# Designing an antibody against an InsJ-like helix-turn-helix domain

The target was an insertion element IS150 protein InsJ-like helix-turn-helix domain-containing protein from Bacteroidota, possibly just one domain of it. Its site was mostly helical, mixing hydrophobic and charged side chains.

Target sequence: MCLIINNMTFSLTDTERINIISLHRTCKEKKSADKLKAILLLDKGFSCSEVAEMLLLDDDTIRTYRNQYLNYGSENLITNNNKGTSPKLTI

Starting antibody Fv: VH: EVQLVESGGGLVQPGGSLRLSCATSGYIEEILGIHWVRQAPGKGLEWVASINTNSHTSNYNQRFKGRFTISLDKSKRTAYLQMNSLRAEDTAVYYCASEWFFGFDYWGQGTLVTVSS VL: DIQMTQSPSSLSASVGDRVTITCRASQSKSSNYSNYLHWYQQKPGKAPKVLISYTVFTESGVPSRFSGSGSGTDFTLTISSLQPEDFATYYCQHDYRYLNTFGQGTKVEIK

This is the structural model for those sequences.
Amino acid sequence: MCLIINNMTFSLTDTERINIISLHRTCKEKKSADKLKAILLLDKGFSCSEVAEMLLLDDDTIRTYRNQYLNYGSENLITNNNKGTSPKLTI
Amino acid sequence: EVQLVESGGGLVQPGGSLRLSCATSGYIEEILGIHWVRQAPGKGLEWVASINTNSHTSNYNQRFKGRFTISLDKSKRTAYLQMNSLRAEDTAVYYCASEWFFGFDYWGQGTLVTVSS
Amino acid sequence: DIQMTQSPSSLSASVGDRVTITCRASQSKSSNYSNYLHWYQQKPGKAPKVLISYTVFTESGVPSRFSGSGSGTDFTLTISSLQPEDFATYYCQHDYRYLNTFGQGTKVEIK
């Protein structure tokens, strides 16, 4: 669930940002590319509703992508269609 | 690839108005934003304004204090810069550029605006 | 507003020289925004061309002699072995959330 809280900002560390940008530069799959774009736009300080308008998605989708990244990191964010991987609960 | 072509520059008197056009081609639907950047003769680059190609949200360099308005006609694949109350210091080459997530990756060749009596 | 100050404003160099250009932000930023900085090359009478995005990523078609580094408020563009086609003016540009700011430029001239 994406919580919108006053004073809360989504942000990446420099290392996380470099990783997301690197993944996006080589990503061919549209859904994965949209997830990576959403993360980068949230990191630039745009709200979920602003990102949704920029990407022609809905707010709930952007909140889902944000929560997926916060919970599972960048590797789980990218859907690998070679095998069809379901997210697993981690620690 | 995206190609951008500016037009509408020319000679205008101080206090006058001019509308610049930035015609785009290629995959404009995937571009994040269109930007105007200007360069006065012998000077550096100065960012002017931007518009997001989907939301049409615009942002401006405050230095221009509402004299300039960016807009986008997506059906014509053309961005515009409406410039009002022009001053001599607005004399510059005006570039449009596309933003793809990685800086301004495509630029037009620019259009010259000269503000002079 | 953040100002971006480039150093030096101009330099003269010979083919084969290592060239270093720096860009400094006027204020400290959180780590969240420290690598939203891009480098451009502009030759006389031409539009700028992006060389480096996000401080470190060399763009398509850009020779490997160009590299970027930096963090916080201090950023560097390095040309490891200057070539004749590299004599140009270089700009840094900070992409700040809603606003963009260019440095004043660094002119690289033939010695």

Numbering runs sequentially along each chain, rather than by an antibody scheme. Binder residues are labelled heavy-chain or light-chain, and unlabelled residues are the target's. All structures and binding effects here came from prediction, not measurement.

## Loop contacts around the site

Trial 1 combined heavy-chain L32N and S55G with light-chain Y33T. The leucine had rested against the target's Leu41 and the serine against Glu53, while the tyrosine had no regular partner. What these substitutions did was reduce predicted binding. The asparagine only grazed Leu41 and the other two made no lasting contact, so lost packing may have been the cost. The starting design remained the current lead.

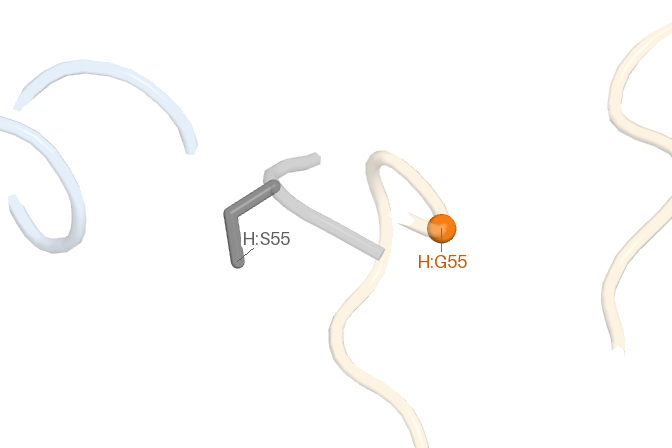
Heavy-chain S55G, with the old binder laid onto the new pose, shows the old side chain in gray and the new residue in orange; target residues, blue when drawn, are out of range. Here and below, any dashes link polar atoms that lie close in one sampled model; a bond that most other predictions lack is treated as absent in the text.

Trial 2 made heavy-chain F102H and light-chain N32D and R97N, whose original residues had contacted Arg25, Ser11 and Gly45, respectively. Predicted binding by the variant trailed that of the current lead. The histidine added a hydrogen bond to Arg25, but both light-chain positions let go of the target, which perhaps outweighed it.

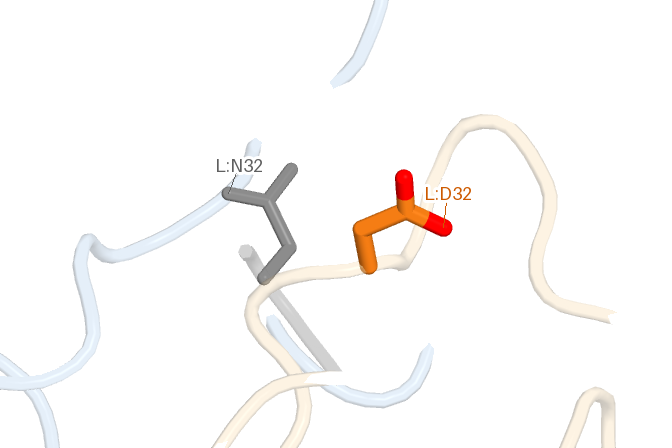
Light-chain N32D, with the old binder laid onto the new pose and no target residue near enough to draw.

Trial 3 joined heavy-chain N52M to light-chain S31W and Y36E. The asparagine had touched Met54, the serine's backbone had bonded to Arg17, and the tyrosine had lain against Arg17, Asp43 and Lys44, hydrogen-bonding to Asp43. Built from the current lead, the variant was predicted to be the weaker binder. The glutamate formed salt bridges with Arg17 and Lys44 but sat near the like-charged Asp43. The tryptophan found no partner, the methionine moved to Phe46, and neighboring CDR-H2 contacts disappeared, leaving several possible causes.

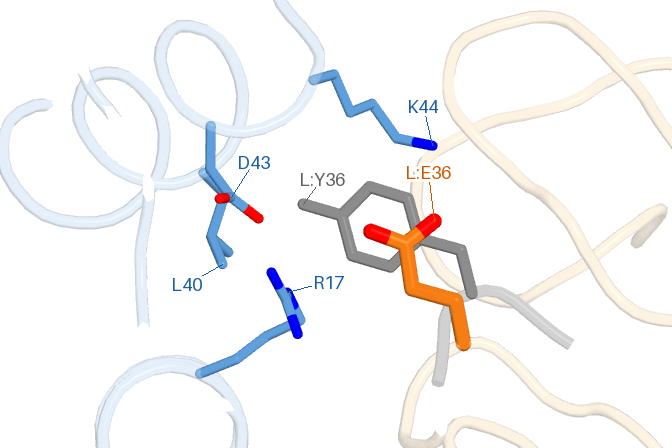
Light-chain Y36E with target Arg17, Leu40, Asp43 and Lys44.

Trial 4, light-chain S34N, replaced a CDR-L1 serine hydrogen-bonded to Asp14. Computed affinity stood about level with that of the current lead, which was kept. The bond vanished, suggesting that it contributed little.

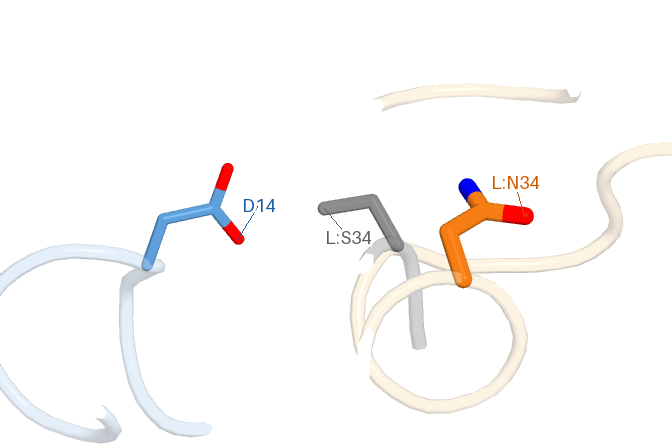
Light-chain S34N beside target Asp14.

## Lys44 and the helix bearing Ile21

Trial 5, light-chain D95E, lengthened a CDR-L3 side chain that formed a salt bridge with Lys44. Its effect was to boost predicted binding, and the variant became the current lead. Glutamate kept the same bridge, and its extra methylene may have let the charges meet with better geometry.

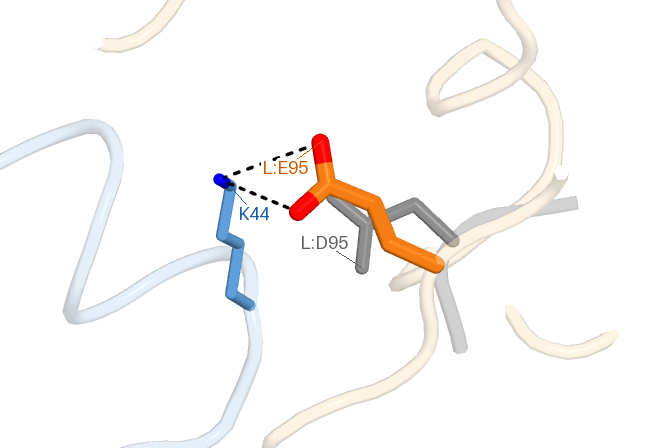
Light-chain D95E beside target Lys44.

Trial 6 made light-chain S31Y, Y54F and V56F. The serine had brushed Ser11, the tyrosine had leaned on Ile21, and the valine had just reached Ile18. Modelled binding resembled that of the current lead, so none was carried forward. The new tyrosine made no stable contact, while the phenylalanines met Ile21 and Ile18, respectively. The hydroxyl of light-chain Tyr54 seemed dispensable in this combination.

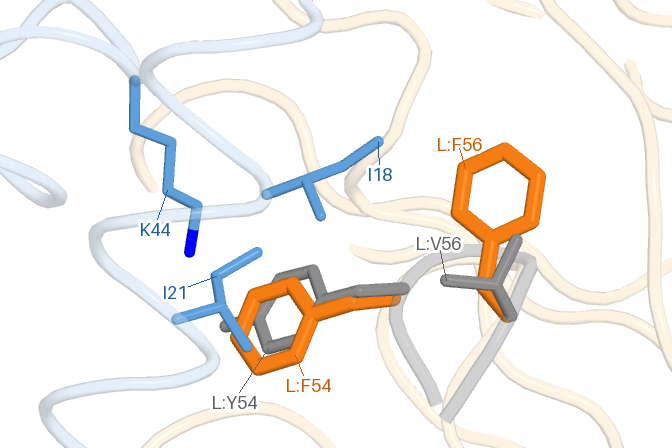
Light-chain Y54F and V56F with target Ile18, Ile21 and Lys44.

Trial 7 made light-chain N35E, Y54Q and R97V. The asparagine had hydrogen-bonded to Arg17, the tyrosine had touched Ile21, and the arginine had engaged Glu50 and the Gly45 backbone. The variant was predicted to be a far weaker binder than the current lead. It could not be placed reliably on the target, so no new contacts could explain the drop.

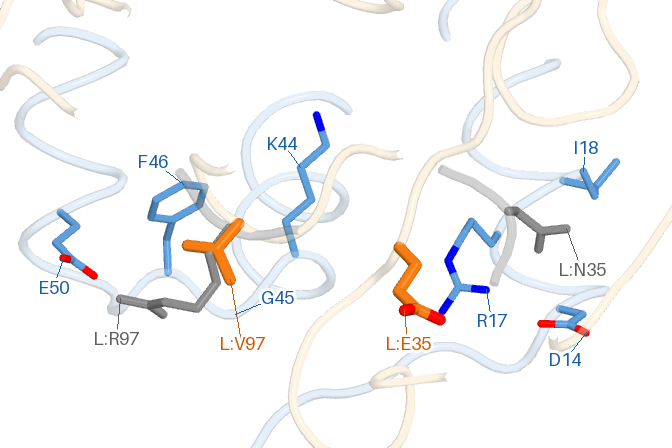
Light-chain R97V and N35E, laid onto the earlier design's pose, with target residues including Asp14, Arg17, Gly45 and Glu50.

## The heavy chain from Lys37 to Met54

Trial 8, heavy-chain S55T, added a methyl group to a CDR-H2 serine lying against Glu53. Predicted affinity fell below that of the current lead. Threonine still touched Glu53, and the contacts did not explain the loss.

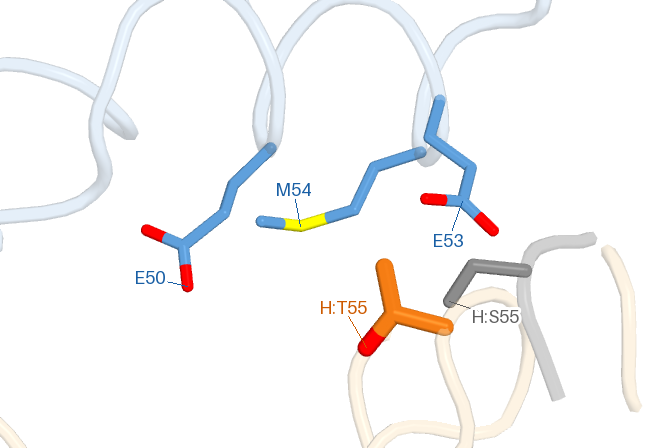
Heavy-chain S55T with target Glu50, Glu53 and Met54.

Trial 9 combined heavy-chain F101S with light-chain S31Y and N35L. The phenylalanine had nestled among His24, Lys37, Leu40 and Leu41, the serine had skimmed Ser11, and the asparagine had bonded to Arg17. Together the substitutions reduced computed binding. The new serine scarcely reached His24, the tyrosine stayed free, and the leucine lay against Asp14, Arg17 and Ile18 without the hydrogen bond. Lost hydrophobic bulk plausibly contributed, although heavy-chain Phe102 shifted onto Leu40 and Leu41.

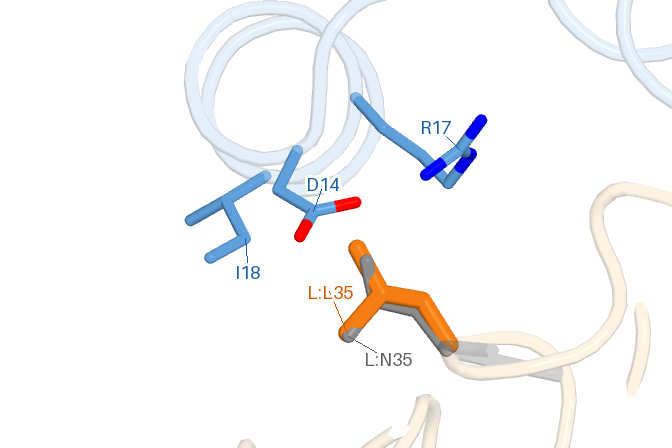
Light-chain N35L with target Asp14, Arg17 and Ile18.

Trial 10 made heavy-chain L32I, N54A and F101L. The leucine had only grazed Leu41 and Met54, the asparagine had bonded to the Met54 backbone and touched Leu56, and the phenylalanine had covered His24, Lys37, Leu40 and Leu41. Predicted binding surpassed that of the current lead, and all three were carried forward.

The isoleucine fitted against Leu41, Lys44, Phe46 and Met54, the alanine against Glu50, Glu53 and Met54, and the new leucine against Lys37, Leu40 and Leu41. Heavy-chain Asn52 and Ser55 gained hydrogen bonds to Glu50. The loops apparently sat more snugly, though this trial could not apportion the credit.

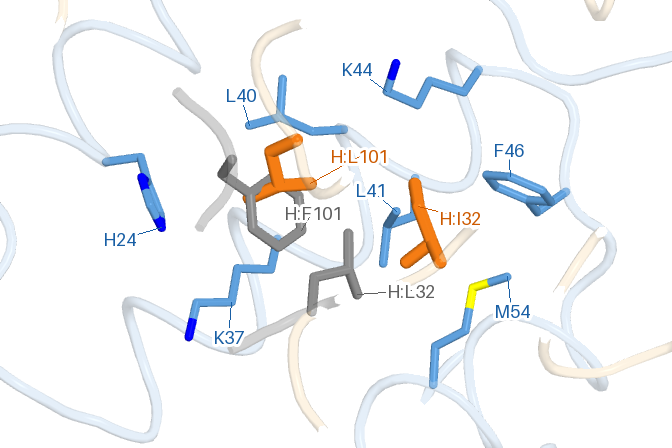
Heavy-chain F101L and L32I with target His24, Lys37, Leu40, Leu41, Lys44, Phe46 and Met54.

Trial 11 combined heavy-chain N52R and L101F with light-chain N32D. The heavy-chain asparagine had contacted Phe46 and Glu50, and the leucine Lys37, Leu40 and Leu41. The light-chain asparagine had touched Thr13 and bonded through its backbone to Arg17. Built from the new lead, this was the weaker binder in the prediction. Arginine formed a salt bridge with Glu50 and phenylalanine kept the leucine's partners, but aspartate disengaged. Heavy-chain Trp100 and Phe102 also lost contacts, so disturbed neighbors may have offset the new bridge.

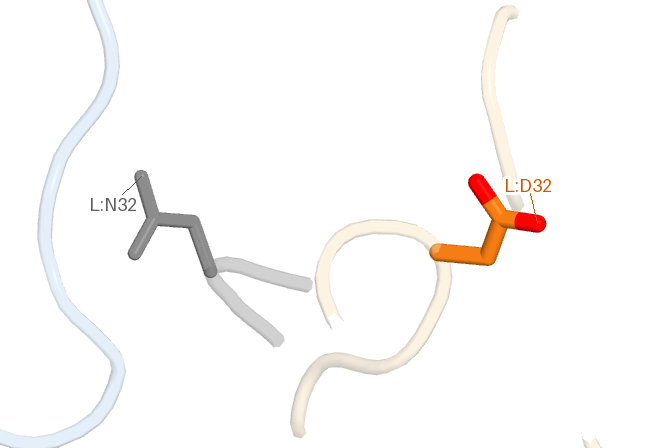
Light-chain N32D, with the old binder overlaid on the new pose and no target residue within drawing range.

## Light-chain aromatics from Arg17 to Gly45

Trial 12, light-chain Y54N, replaced a CDR-L2 ring that lay against Arg17 and Ile21. Predicted affinity stood far below that of the current lead. Asparagine kept only the Ile21 contact, and heavy-chain Asn52 lost Phe46 and Glu50. Since phenylalanine had been tolerated here and glutamine had been part of another large drop, the ring itself probably mattered.

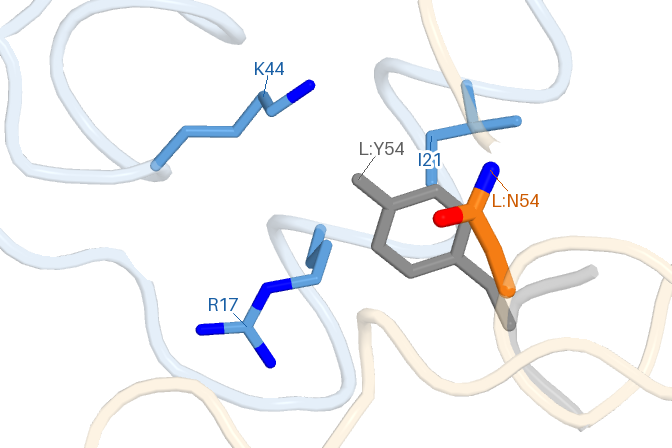
Light-chain Y54N with target Arg17, Ile21 and Lys44.

Trial 13, light-chain F57E, put a charge where a ring had spanned Ile18, Ile21, Ser22 and Arg25. What it did was sharply reduce modelled binding. Glutamate formed a salt bridge with Arg25 but left Ile18 and Ser22, and the light-chain Thr58 backbone lost its bond to Arg25. An ion pair was apparently poor compensation for burying hydrophobic surface.

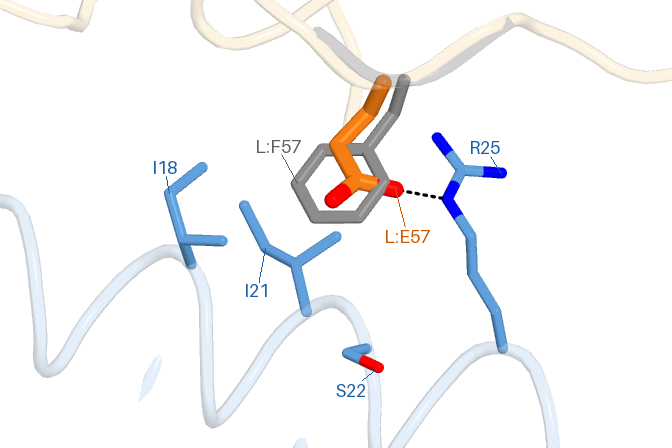
Light-chain F57E with target Ile18, Ile21, Ser22 and Arg25.

Trial 14, light-chain Y36R, exchanged the tyrosine beside Arg17, Asp43 and Lys44. Predicted binding resembled that of the current lead, which stayed in place. Arginine made a salt bridge with Asp43 and bonded to its backbone but approached the positive Arg17, while nearby CDR-L1 hydrogen bonds were lost. Gains and costs may have cancelled.

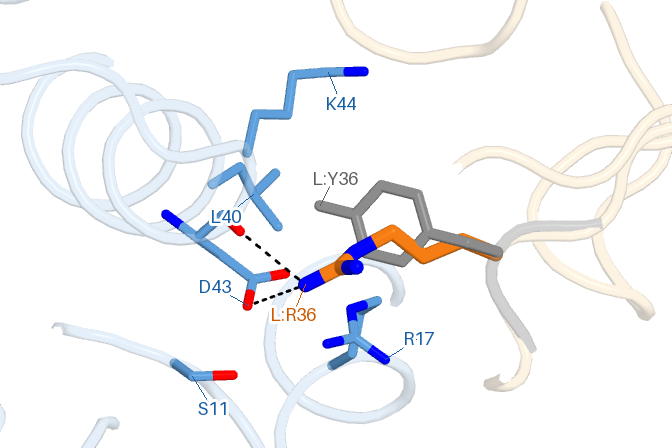
Light-chain Y36R with target Ser11, Arg17, Leu40, Asp43 and Lys44.

Trial 15 joined heavy-chain S55N to light-chain N32D and Y98F. The serine had bonded to Glu50, the asparagine had contacted Thr13 and Arg17, and the tyrosine had bonded to the Gly45 backbone. The variant was predicted to be neither stronger nor weaker than the current lead and was not kept. The new asparagine preserved the Glu50 bond, the aspartate disengaged, and the phenylalanine lay along Lys44, Gly45 and Phe46. Broader packing perhaps balanced the lost hydrogen bonds.

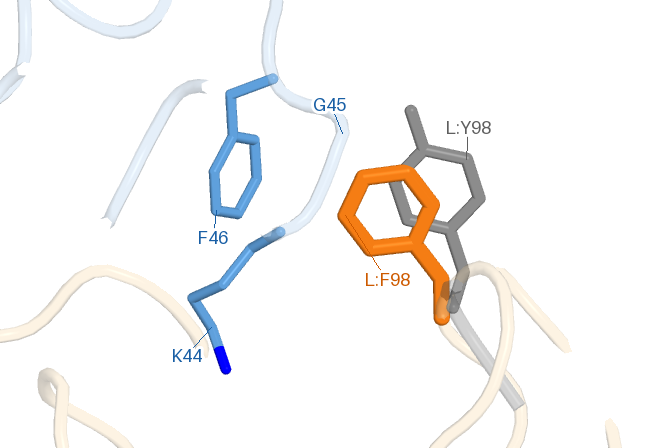
Light-chain Y98F with target Lys44, Gly45 and Phe46.

## Around Lys44, Phe46 and Glu50

Trial 16, heavy-chain I32L, restored the starting CDR-H1 residue where isoleucine had touched Leu41, Lys44, Phe46 and Met54. Computed affinity stood below that of the current lead. Leucine reached only Leu41 and Met54, and heavy-chain Asn52 and Ala54 lost their Glu50 contacts. This reversal isolated a contribution from isoleucine, most likely through shape, since the two side chains are isomers.

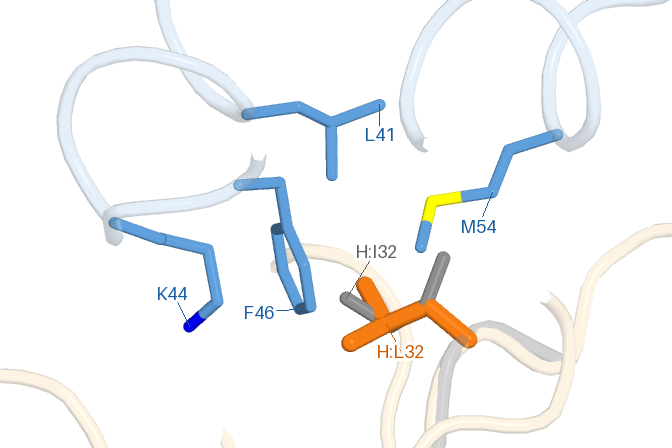
Heavy-chain I32L with target Leu41, Lys44, Phe46 and Met54.

Trial 17 combined heavy-chain E99Q with light-chain N32D and Y36R. The glutamate had formed a salt bridge with Lys44, the asparagine had met Thr13 and Arg17, and the tyrosine had adjoined Arg17, Asp43 and Lys44. The combination reduced predicted binding. Glutamine hardly reached Lys44, aspartate disengaged, and arginine again paired with Asp43 near Arg17. Both light-chain substitutions had appeared separately in neutral trials, making the lost salt bridge the likeliest cause, though it was not isolated.

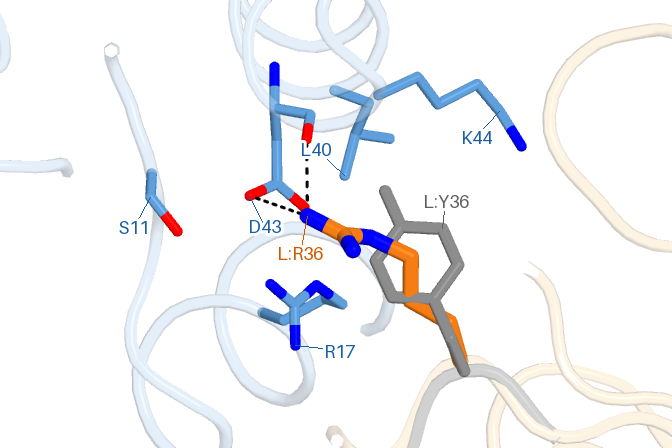
Light-chain Y36R among target Ser11, Arg17, Leu40, Asp43 and Lys44.

Trial 18, heavy-chain A54V, enlarged the residue facing Glu50, Glu53 and Met54. Expected binding resembled that of the current lead, and alanine stayed. Valine touched the same residues, suggesting room for the extra bulk but little reward.

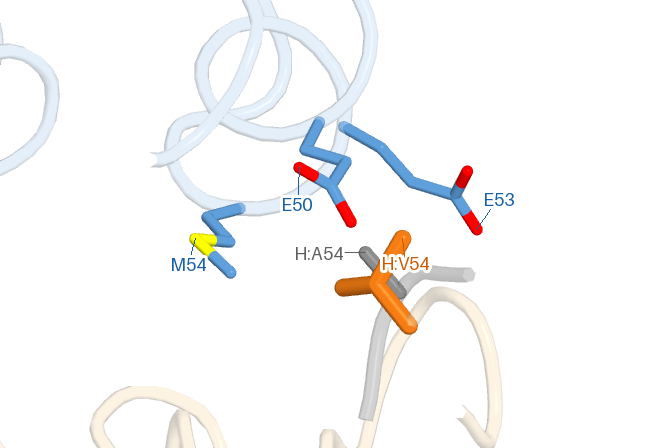
Heavy-chain A54V with target Glu50, Glu53 and Met54.

## The whole interface

The best design came from trial 10 and carried heavy-chain L32I, N54A and F101L with light-chain D95E. It was predicted to bind far better than the start.

Final sequence: VH: EVQLVESGGGLVQPGGSLRLSCATSGYIEEIIGIHWVRQAPGKGLEWVASINTASHTSNYNQRFKGRFTISLDKSKRTAYLQMNSLRAEDTAVYYCASEWLFGFDYWGQGTLVTVSS VL: DIQMTQSPSSLSASVGDRVTITCRASQSKSSNYSNYLHWYQQKPGKAPKVLISYTVFTESGVPSRFSGSGSGTDFTLTISSLQPEDFATYYCQHEYRYLNTFGQGTKVEIK

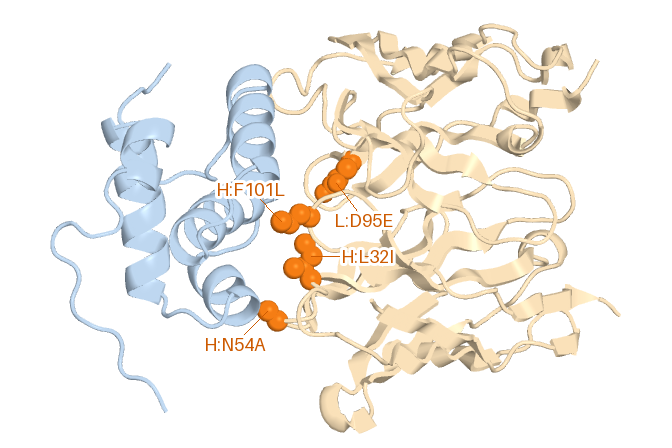
The whole final complex, with the target pale blue, the binder pale orange and side chains that differ from the start as orange spheres.

The predictions most clearly favored aromatic rings at light-chain positions 54 and 57, against the helix bearing Ile21. They also favored acidic partners for Lys44: glutamate over aspartate at light-chain 95, and probably glutamate at heavy-chain 99.

On the hydrophobic surface around Leu41, they favored isoleucine over leucine at heavy-chain 32 and, less certainly, a sizeable nonpolar residue at heavy-chain 101. Near Glu50, alanine or valine suited heavy-chain 54, while heavy-chain Asn52 and Ser55 supplied hydrogen bonds. Light-chain 34 accepted asparagine and light-chain 36 accepted arginine, neither with a gain.

The changes to avoid were polar replacements for the CDR-L2 rings, threonine at heavy-chain 55 in the setting tested, and probably removal of a charge facing Lys44. New salt bridges brought no predicted benefit where they sacrificed packing or placed like charges together.